How does a binder hold on to a surface where much of the chemistry is backbone and small side chains? Our site, on a Bet v I/Major latex protein domain-containing protein from a flowering plant, combines a loop rich in glycine and proline with a phenylalanine, a stretch of helix and a few polar and charged groups. The binder is a nanobody. All the structures and binding effects we will discuss are computed predictions, and none comes from an experiment.

Here is the target: MHGQVSNELEVDVPASKVWEIYGTTKLPQLTQEALKDFVEKVEIVGDGGVGSTVKIVFVPGVIPGITWYKKKYTKVDNENRVKETEDVEGGYLDLGFTLYRVRFEIIEKDKDSSIIKSTVEYDLKDEAAANASIISIAPYAKLAQAAKEQLIKTKA

And here is the starting nanobody: EVQLLESGGGLVQPGGSLRLSCAASGFTSDTLYSYWVRQAPGKGPEWVSTINDKSGVTYYADSVKGRFTISRDNSKNTLYLQMNSLRAEDTAVYYCAKITVDENGNLSAYRGQGTLVTVSS

Predicted complex (target, then binder):
Amino acid sequence: MHGQVSNELEVDVPASKVWEIYGTTKLPQLTQEALKDFVEKVEIVGDGGVGSTVKIVFVPGVIPGITWYKKKYTKVDNENRVKETEDVEGGYLDLGFTLYRVRFEIIEKDKDSSIIKSTVEYDLKDEAAANASIISIAPYAKLAQAAKEQLIKTKA
Amino acid sequence: EVQLLESGGGLVQPGGSLRLSCAASGFTSDTLYSYWVRQAPGKGPEWVSTINDKSGVTYYADSVKGRFTISRDNSKNTLYLQMNSLRAEDTAVYYCAKITVDENGNLSAYRGQGTLVTVSS
Repeated sequence: MHGQVSNELEVDVPASKVWEIYGTTKLPQLTQEALKDFVEKVEIVGDGGVGSTVKIVFVPGVIPGITWYKKKYTKVDNENRVKETEDVEGGYLDLGFTLYRVRFEIIEKDKDSSIIKSTVEYDLKDEAAANASIISIAPYAKLAQAAKEQLIKTKA
Repeated sequence: EVQLLESGGGLVQPGGSLRLSCAASGFTSDTLYSYWVRQAPGKGPEWVSTINDKSGVTYYADSVKGRFTISRDNSKNTLYLQMNSLRAEDTAVYYCAKITVDENGNLSAYRGQGTLVTVSS
């Protein structure tokens, strides 16, 4: 089965400033701080370009049946401000997901404001269909809110 | 004031059973997951079992499958862990925990103070 969920958050900050976080390894670094109740450790290999990997180790129990996963950056489009990642080891793949992709899009609204759009796209084996219930956009919505708050603090 | 209060721990012989309870109070946000984590002496925390509060789907760590059963009673706001065929390696402080989501999509994690289970002759 195929599924998709998304979140949009408006930010009174230029898209280029939002992209300085989302288009680089600053985003996984922010993940560790912003989601400290859920994420125990973040390990980054690479400079943030395509092929870079991020391993996320969760605080035990916060996601059922998942203790860690590794994702790979599969698209980093600086011109259109789009980043995609796909899971490559552990986590959701161990629960019958055959695709787990996250897409971040930083959409310019005007010169001083933008939209952070986060999308989870997944494919799940039919025999594991019950595991679709663990898919949530909420962690990415929380990450977007944390990015917004950080950027607003530094706007002055 | 949100509170998670565990009870039912104690000393039990190998092969014995215990039922842990966790009373929840003060929560105004919707629950996504209710779960148990344990911490053995000198070790890090280990996830034990989870129930999805909406779907009722249950999940178990391999080390406890077939021996432990997670359940809940929504009328009493209580989470349970039935532990059977206990082994010495099950000795740990057991923590009840909960993940909630509010109306704005914000996630929060809560953990109780723990209840000690000792499996020994």

We number each chain sequentially, without an antibody numbering scheme. At the start, binder residues Y33, Y35, V37, P45, W47, T50 and Y59 meet the target loop from P60 to G65, while I99, L107 and A109 of CDR3 gather around target F38. Each variant is built on the best design so far, which we call the baseline, and compared with it.

We begin in CDR3 with G105→N and A109→G, and predicted binding is reduced. G105 only grazes target A138, whereas A109 rests on F38. Losing that methyl group may matter, but the variant has no reliable pose, and we cannot separate the two replacements.

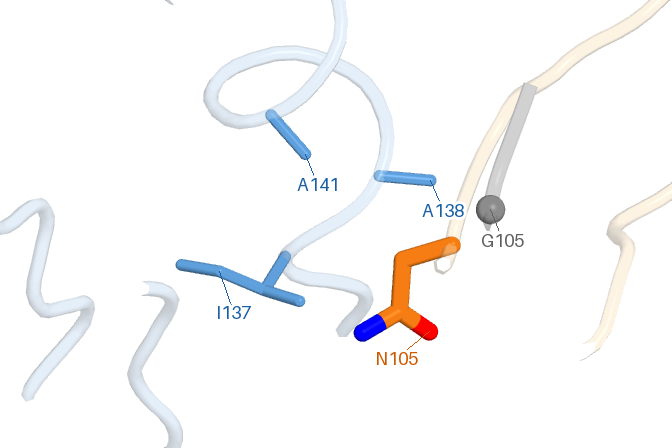
G105→N near target I137, A138 and A141, with the old side chain gray, the new one orange and target residues blue. The close-ups each come from a single predicted structure, whose polar contacts are dashed; some don't hold up in repeat predictions, and the text doesn't count them.

Pairing Y59→F in CDR2 with I99→R in CDR3 also ranks worse. Y59 lies against target P64, and I99 against F38 and V62. The new geometry is uncertain; a charge between those two nonpolar residues is a plausible cost, though the missing tyrosine hydroxyl could contribute.

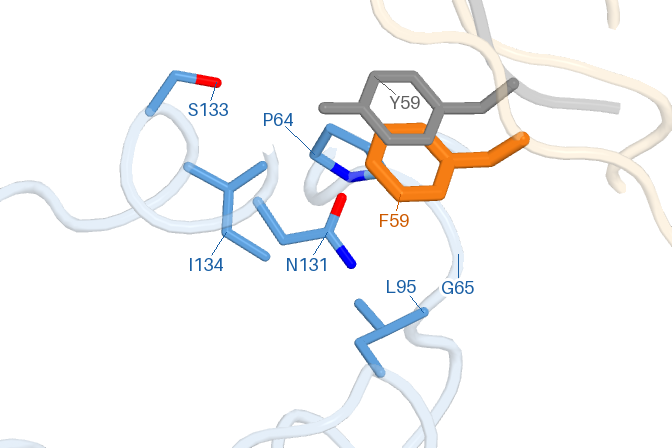
Y59→F with target P64, G65, N131 and I134.

Y33→F, alone in CDR1, is expected to give a weaker binder. The tyrosine contacts target P64, and phenylalanine removes only its hydroxyl. That suggests the hydroxyl is useful when a ring sits here, although the new ring cannot be placed with confidence.

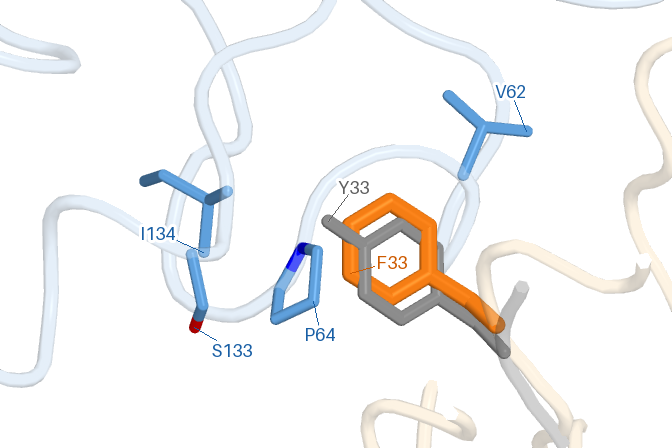
Y33→F beside target V62, P64, S133 and I134.

With Y35→S in CDR1 and S108→Q in CDR3, predicted binding is reduced. Y35 covers target G61, while S108 hardly reaches F38. Glycine leaves its backbone open to a flat ring, and serine is probably too small to substitute, but we have no dependable structure to check.

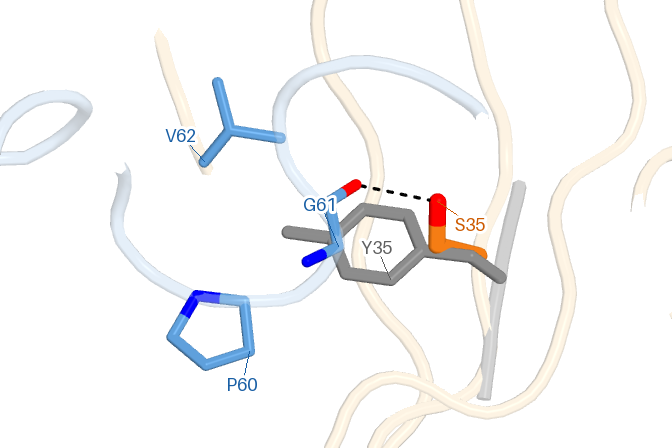
Y35→S at target P60, G61 and V62.

Next comes L107→W, which ranks worse. The leucine fits among target F38, A138 and P139, and its backbone hydrogen-bonds to K142. No clear binding pose emerges for tryptophan, whose double ring may be too bulky for that space.

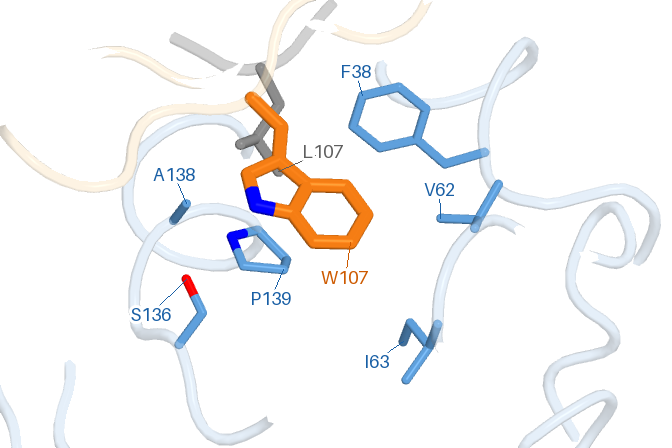
L107→W among target F38, V62, A138 and P139.

Making Y33→V and Y35→F together reduces predicted binding. The original rings lie on target P64 and G61, respectively. One ring and both hydroxyls disappear at once, and with the new contacts unresolved, we cannot say which loss matters.

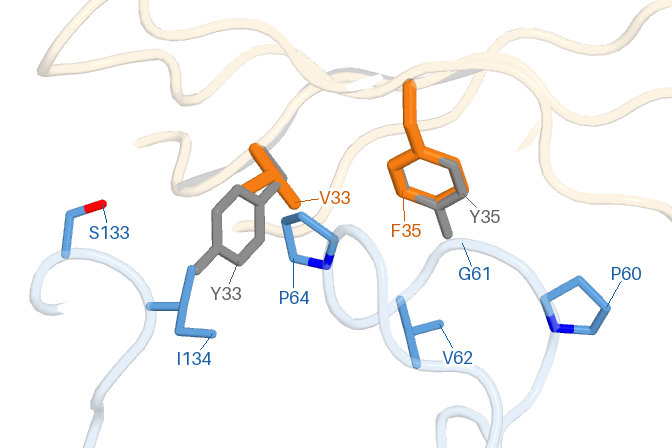
Y33→V and Y35→F, laid onto the baseline pose, near target G61, V62 and P64.

The CDR2 replacement T50→N ranks worse. Threonine touches target P64, and its methyl group presumably suits the proline ring better than a polar amide would. Where the asparagine sits remains uncertain, and the starting design is still our baseline.

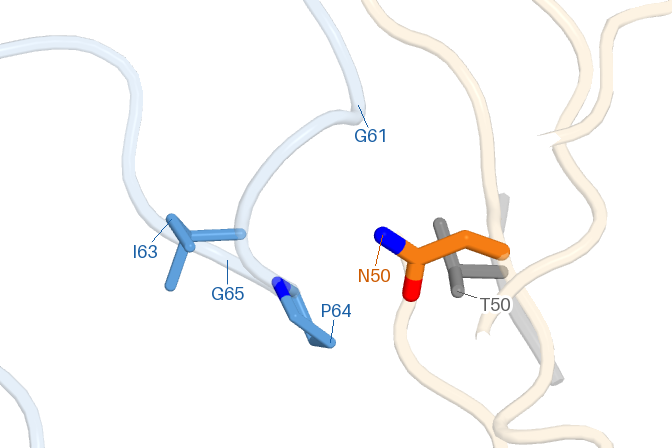
T50→N beside target G61, I63, P64 and G65.

Now take G105→L with A109→N: predicted binding is greatly improved. Where glycine just brushed target A138, leucine packs against A138 and A141 on the helix. N109 keeps the contact with target F38 and adds a hydrogen bond to the backbone of D37. Either the added nonpolar surface or the new bond could account for the gain, and we carry both replacements forward.

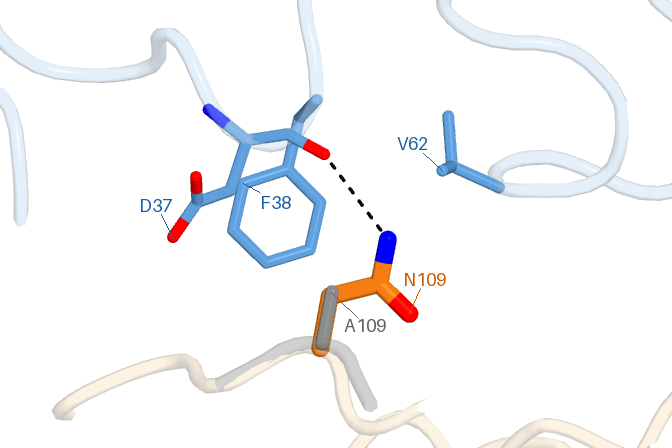
A109→N with target D37, F38 and V62.

On this baseline, N52→V in CDR2 ranks better, and we keep it. Asparagine hydrogen-bonds to target S133; valine packs against that serine instead, and binder Y59 gains a contact with target N131. A surface hydrogen bond competes with water, so this one may be worth less than the packing that replaces it.

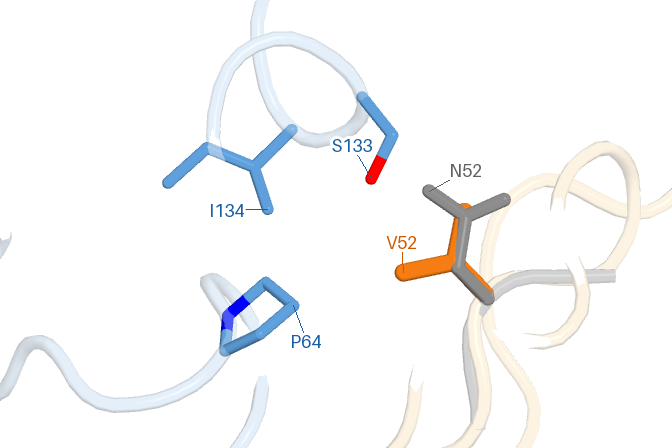
N52→V near target P64, S133 and I134.

Combining I99→V with N109→L leaves predicted binding essentially unchanged. The shorter V99 keeps target F38 but loses V62. L109 gives up the bond to target D37, stays on F38 and picks up V62. These gains and losses may offset each other, and the baseline stays as it is.

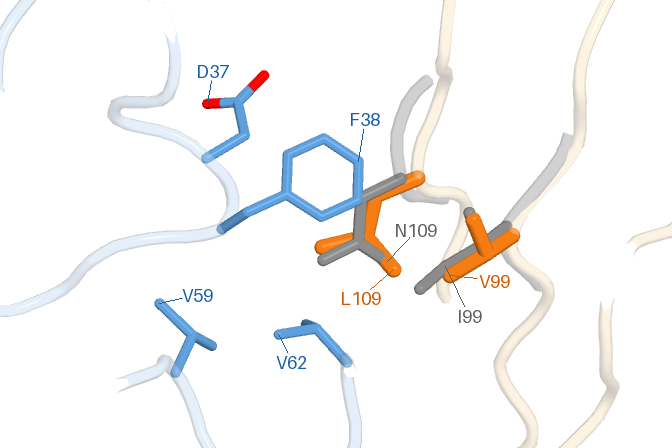
I99→V and N109→L around target D37, F38, V59 and V62.

Y33→I is expected to make a stronger binder, and it joins the baseline. By this stage the tyrosine contacts target V62 and P64 and hydrogen-bonds to the backbone of I134. Isoleucine retains only V62, while binder W47 gains contact with target P64. Perhaps this branched side chain lets the loop settle against the framework in a way a ring does not. Valine is branched too, but we saw it only alongside Y35→F, on an earlier baseline.

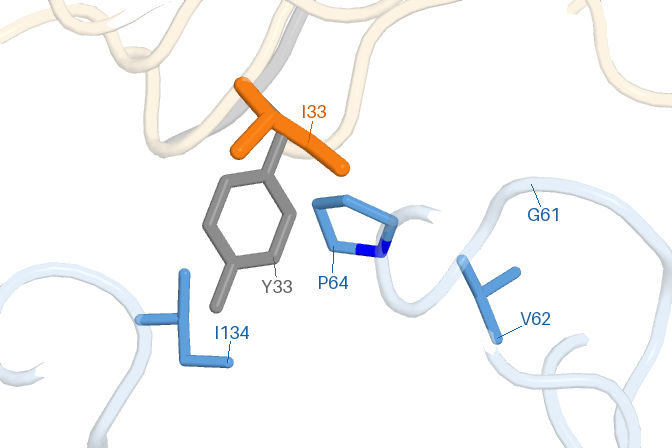
Y33→I beside target G61, V62, P64 and I134.

The variant carrying Y35→D and S108→L ranks far worse. Aspartate still touches target G61, and position 108 remains at the fringe of F38. Elsewhere, binder Y59 trades target I134 for L95, while binder V52 and V101 reach target I134 and A138, respectively. Those contacts do not explain so large a drop. Putting a charge against the uncharged loop may be costly, though the aspartate is not tested alone.

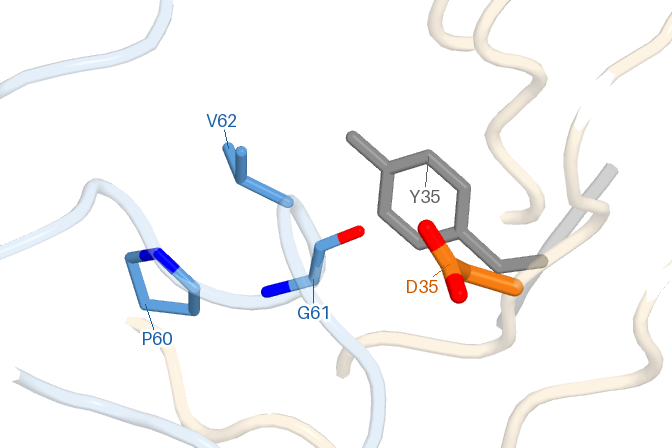
Y35→D at target P60, G61 and V62.

With N109→M, predicted binding is reduced. Methionine stays on target F38 but loses the backbone bond to D37. Binder W47 also leaves target P64, although binder L105 regains A138. The amide's bond therefore seems useful, and the earlier leucine variant may have made up for its loss by repacking around target V62.

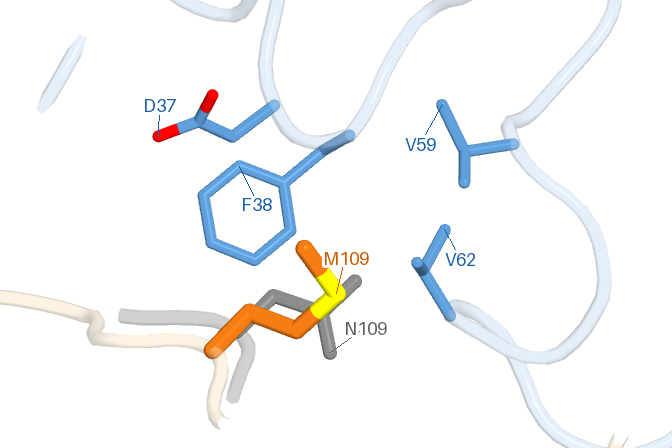
N109→M with target D37, F38, V59 and V62.

T58→L together with L107→I improves predicted binding, and both are kept. Position 58, in CDR2, makes no lasting target contact before or after. I107 preserves the packing on target F38, A138 and P139, adds K142, and recovers the backbone hydrogen bond to that lysine seen at the start. Binder N106 now bonds to K142 as well. The contacts point toward isoleucine, but we cannot exclude an indirect contribution from L58.

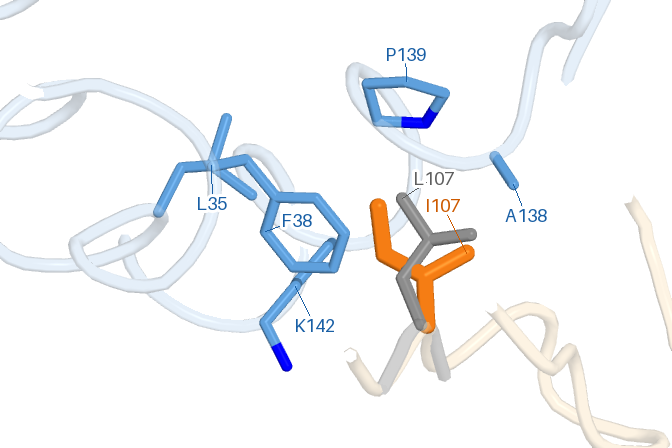
L107→I among target L35, F38, A138, P139 and K142.

S55→Y in CDR2, combined with I107→D, is expected to give a far weaker binder. S55 hydrogen-bonds to target S133, and I107 sits among F38, A138, P139 and K142. The variant cannot be positioned reliably. Aspartate probably suits this largely nonpolar patch poorly, despite the nearby lysine, and tyrosine may be too large to reproduce the serine's bond.

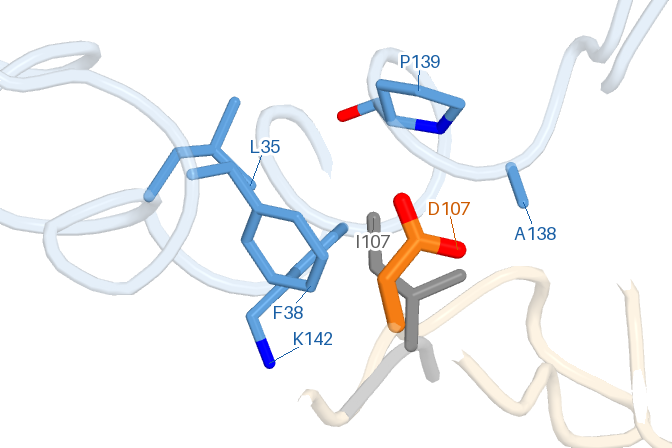
I107→D, laid onto the baseline pose, with target F38, A138, P139 and K142.

The best design overall thus carries Y33→I, N52→V, T58→L, G105→L, L107→I and A109→N. It ranks far better than the start, and its interface is predicted with confidence.

Its sequence is: EVQLLESGGGLVQPGGSLRLSCAASGFTSDTLISYWVRQAPGKGPEWVSTIVDKSGVLYYADSVKGRFTISRDNSKNTLYLQMNSLRAEDTAVYYCAKITVDENLNISNYRGQGTLVTVSS

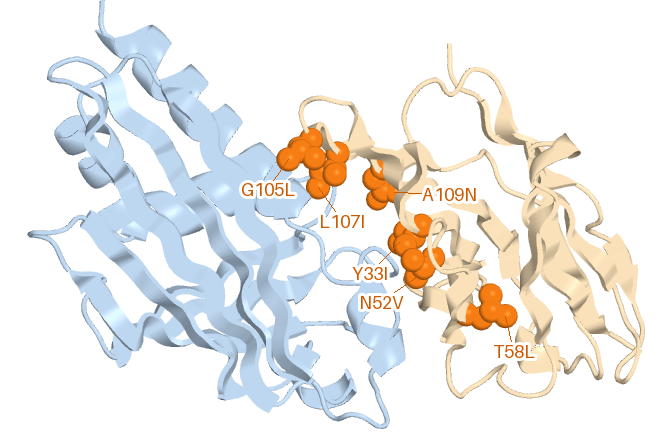
The whole final complex, with the target pale blue, the binder pale orange and side chains that differ from the start as orange spheres.

So what does this target want from a binder? Along the target loop from P60 to G65, the predictions favor a cover of binder aromatics, Y35, W47 and Y59, supported by P45, T50 and isoleucine at 33. At target S133, they favor valine at binder position 52, with S55 supplying a hydrogen bond. Around target F38 and the neighboring helix, they favor medium-sized aliphatic side chains, the binder's I99, L105 and I107, edged by hydrogen bonds from N109 to the target's D37 backbone and from N106 and the I107 backbone to target K142.

Among single replacements in the binder, the predictions argue against phenylalanine at 33, asparagine at 50, tryptophan at 107 and methionine at 109. More tentatively, because the evidence comes from pairs, they argue against shrinking Y35 or placing a charge at 35, 99 or 107.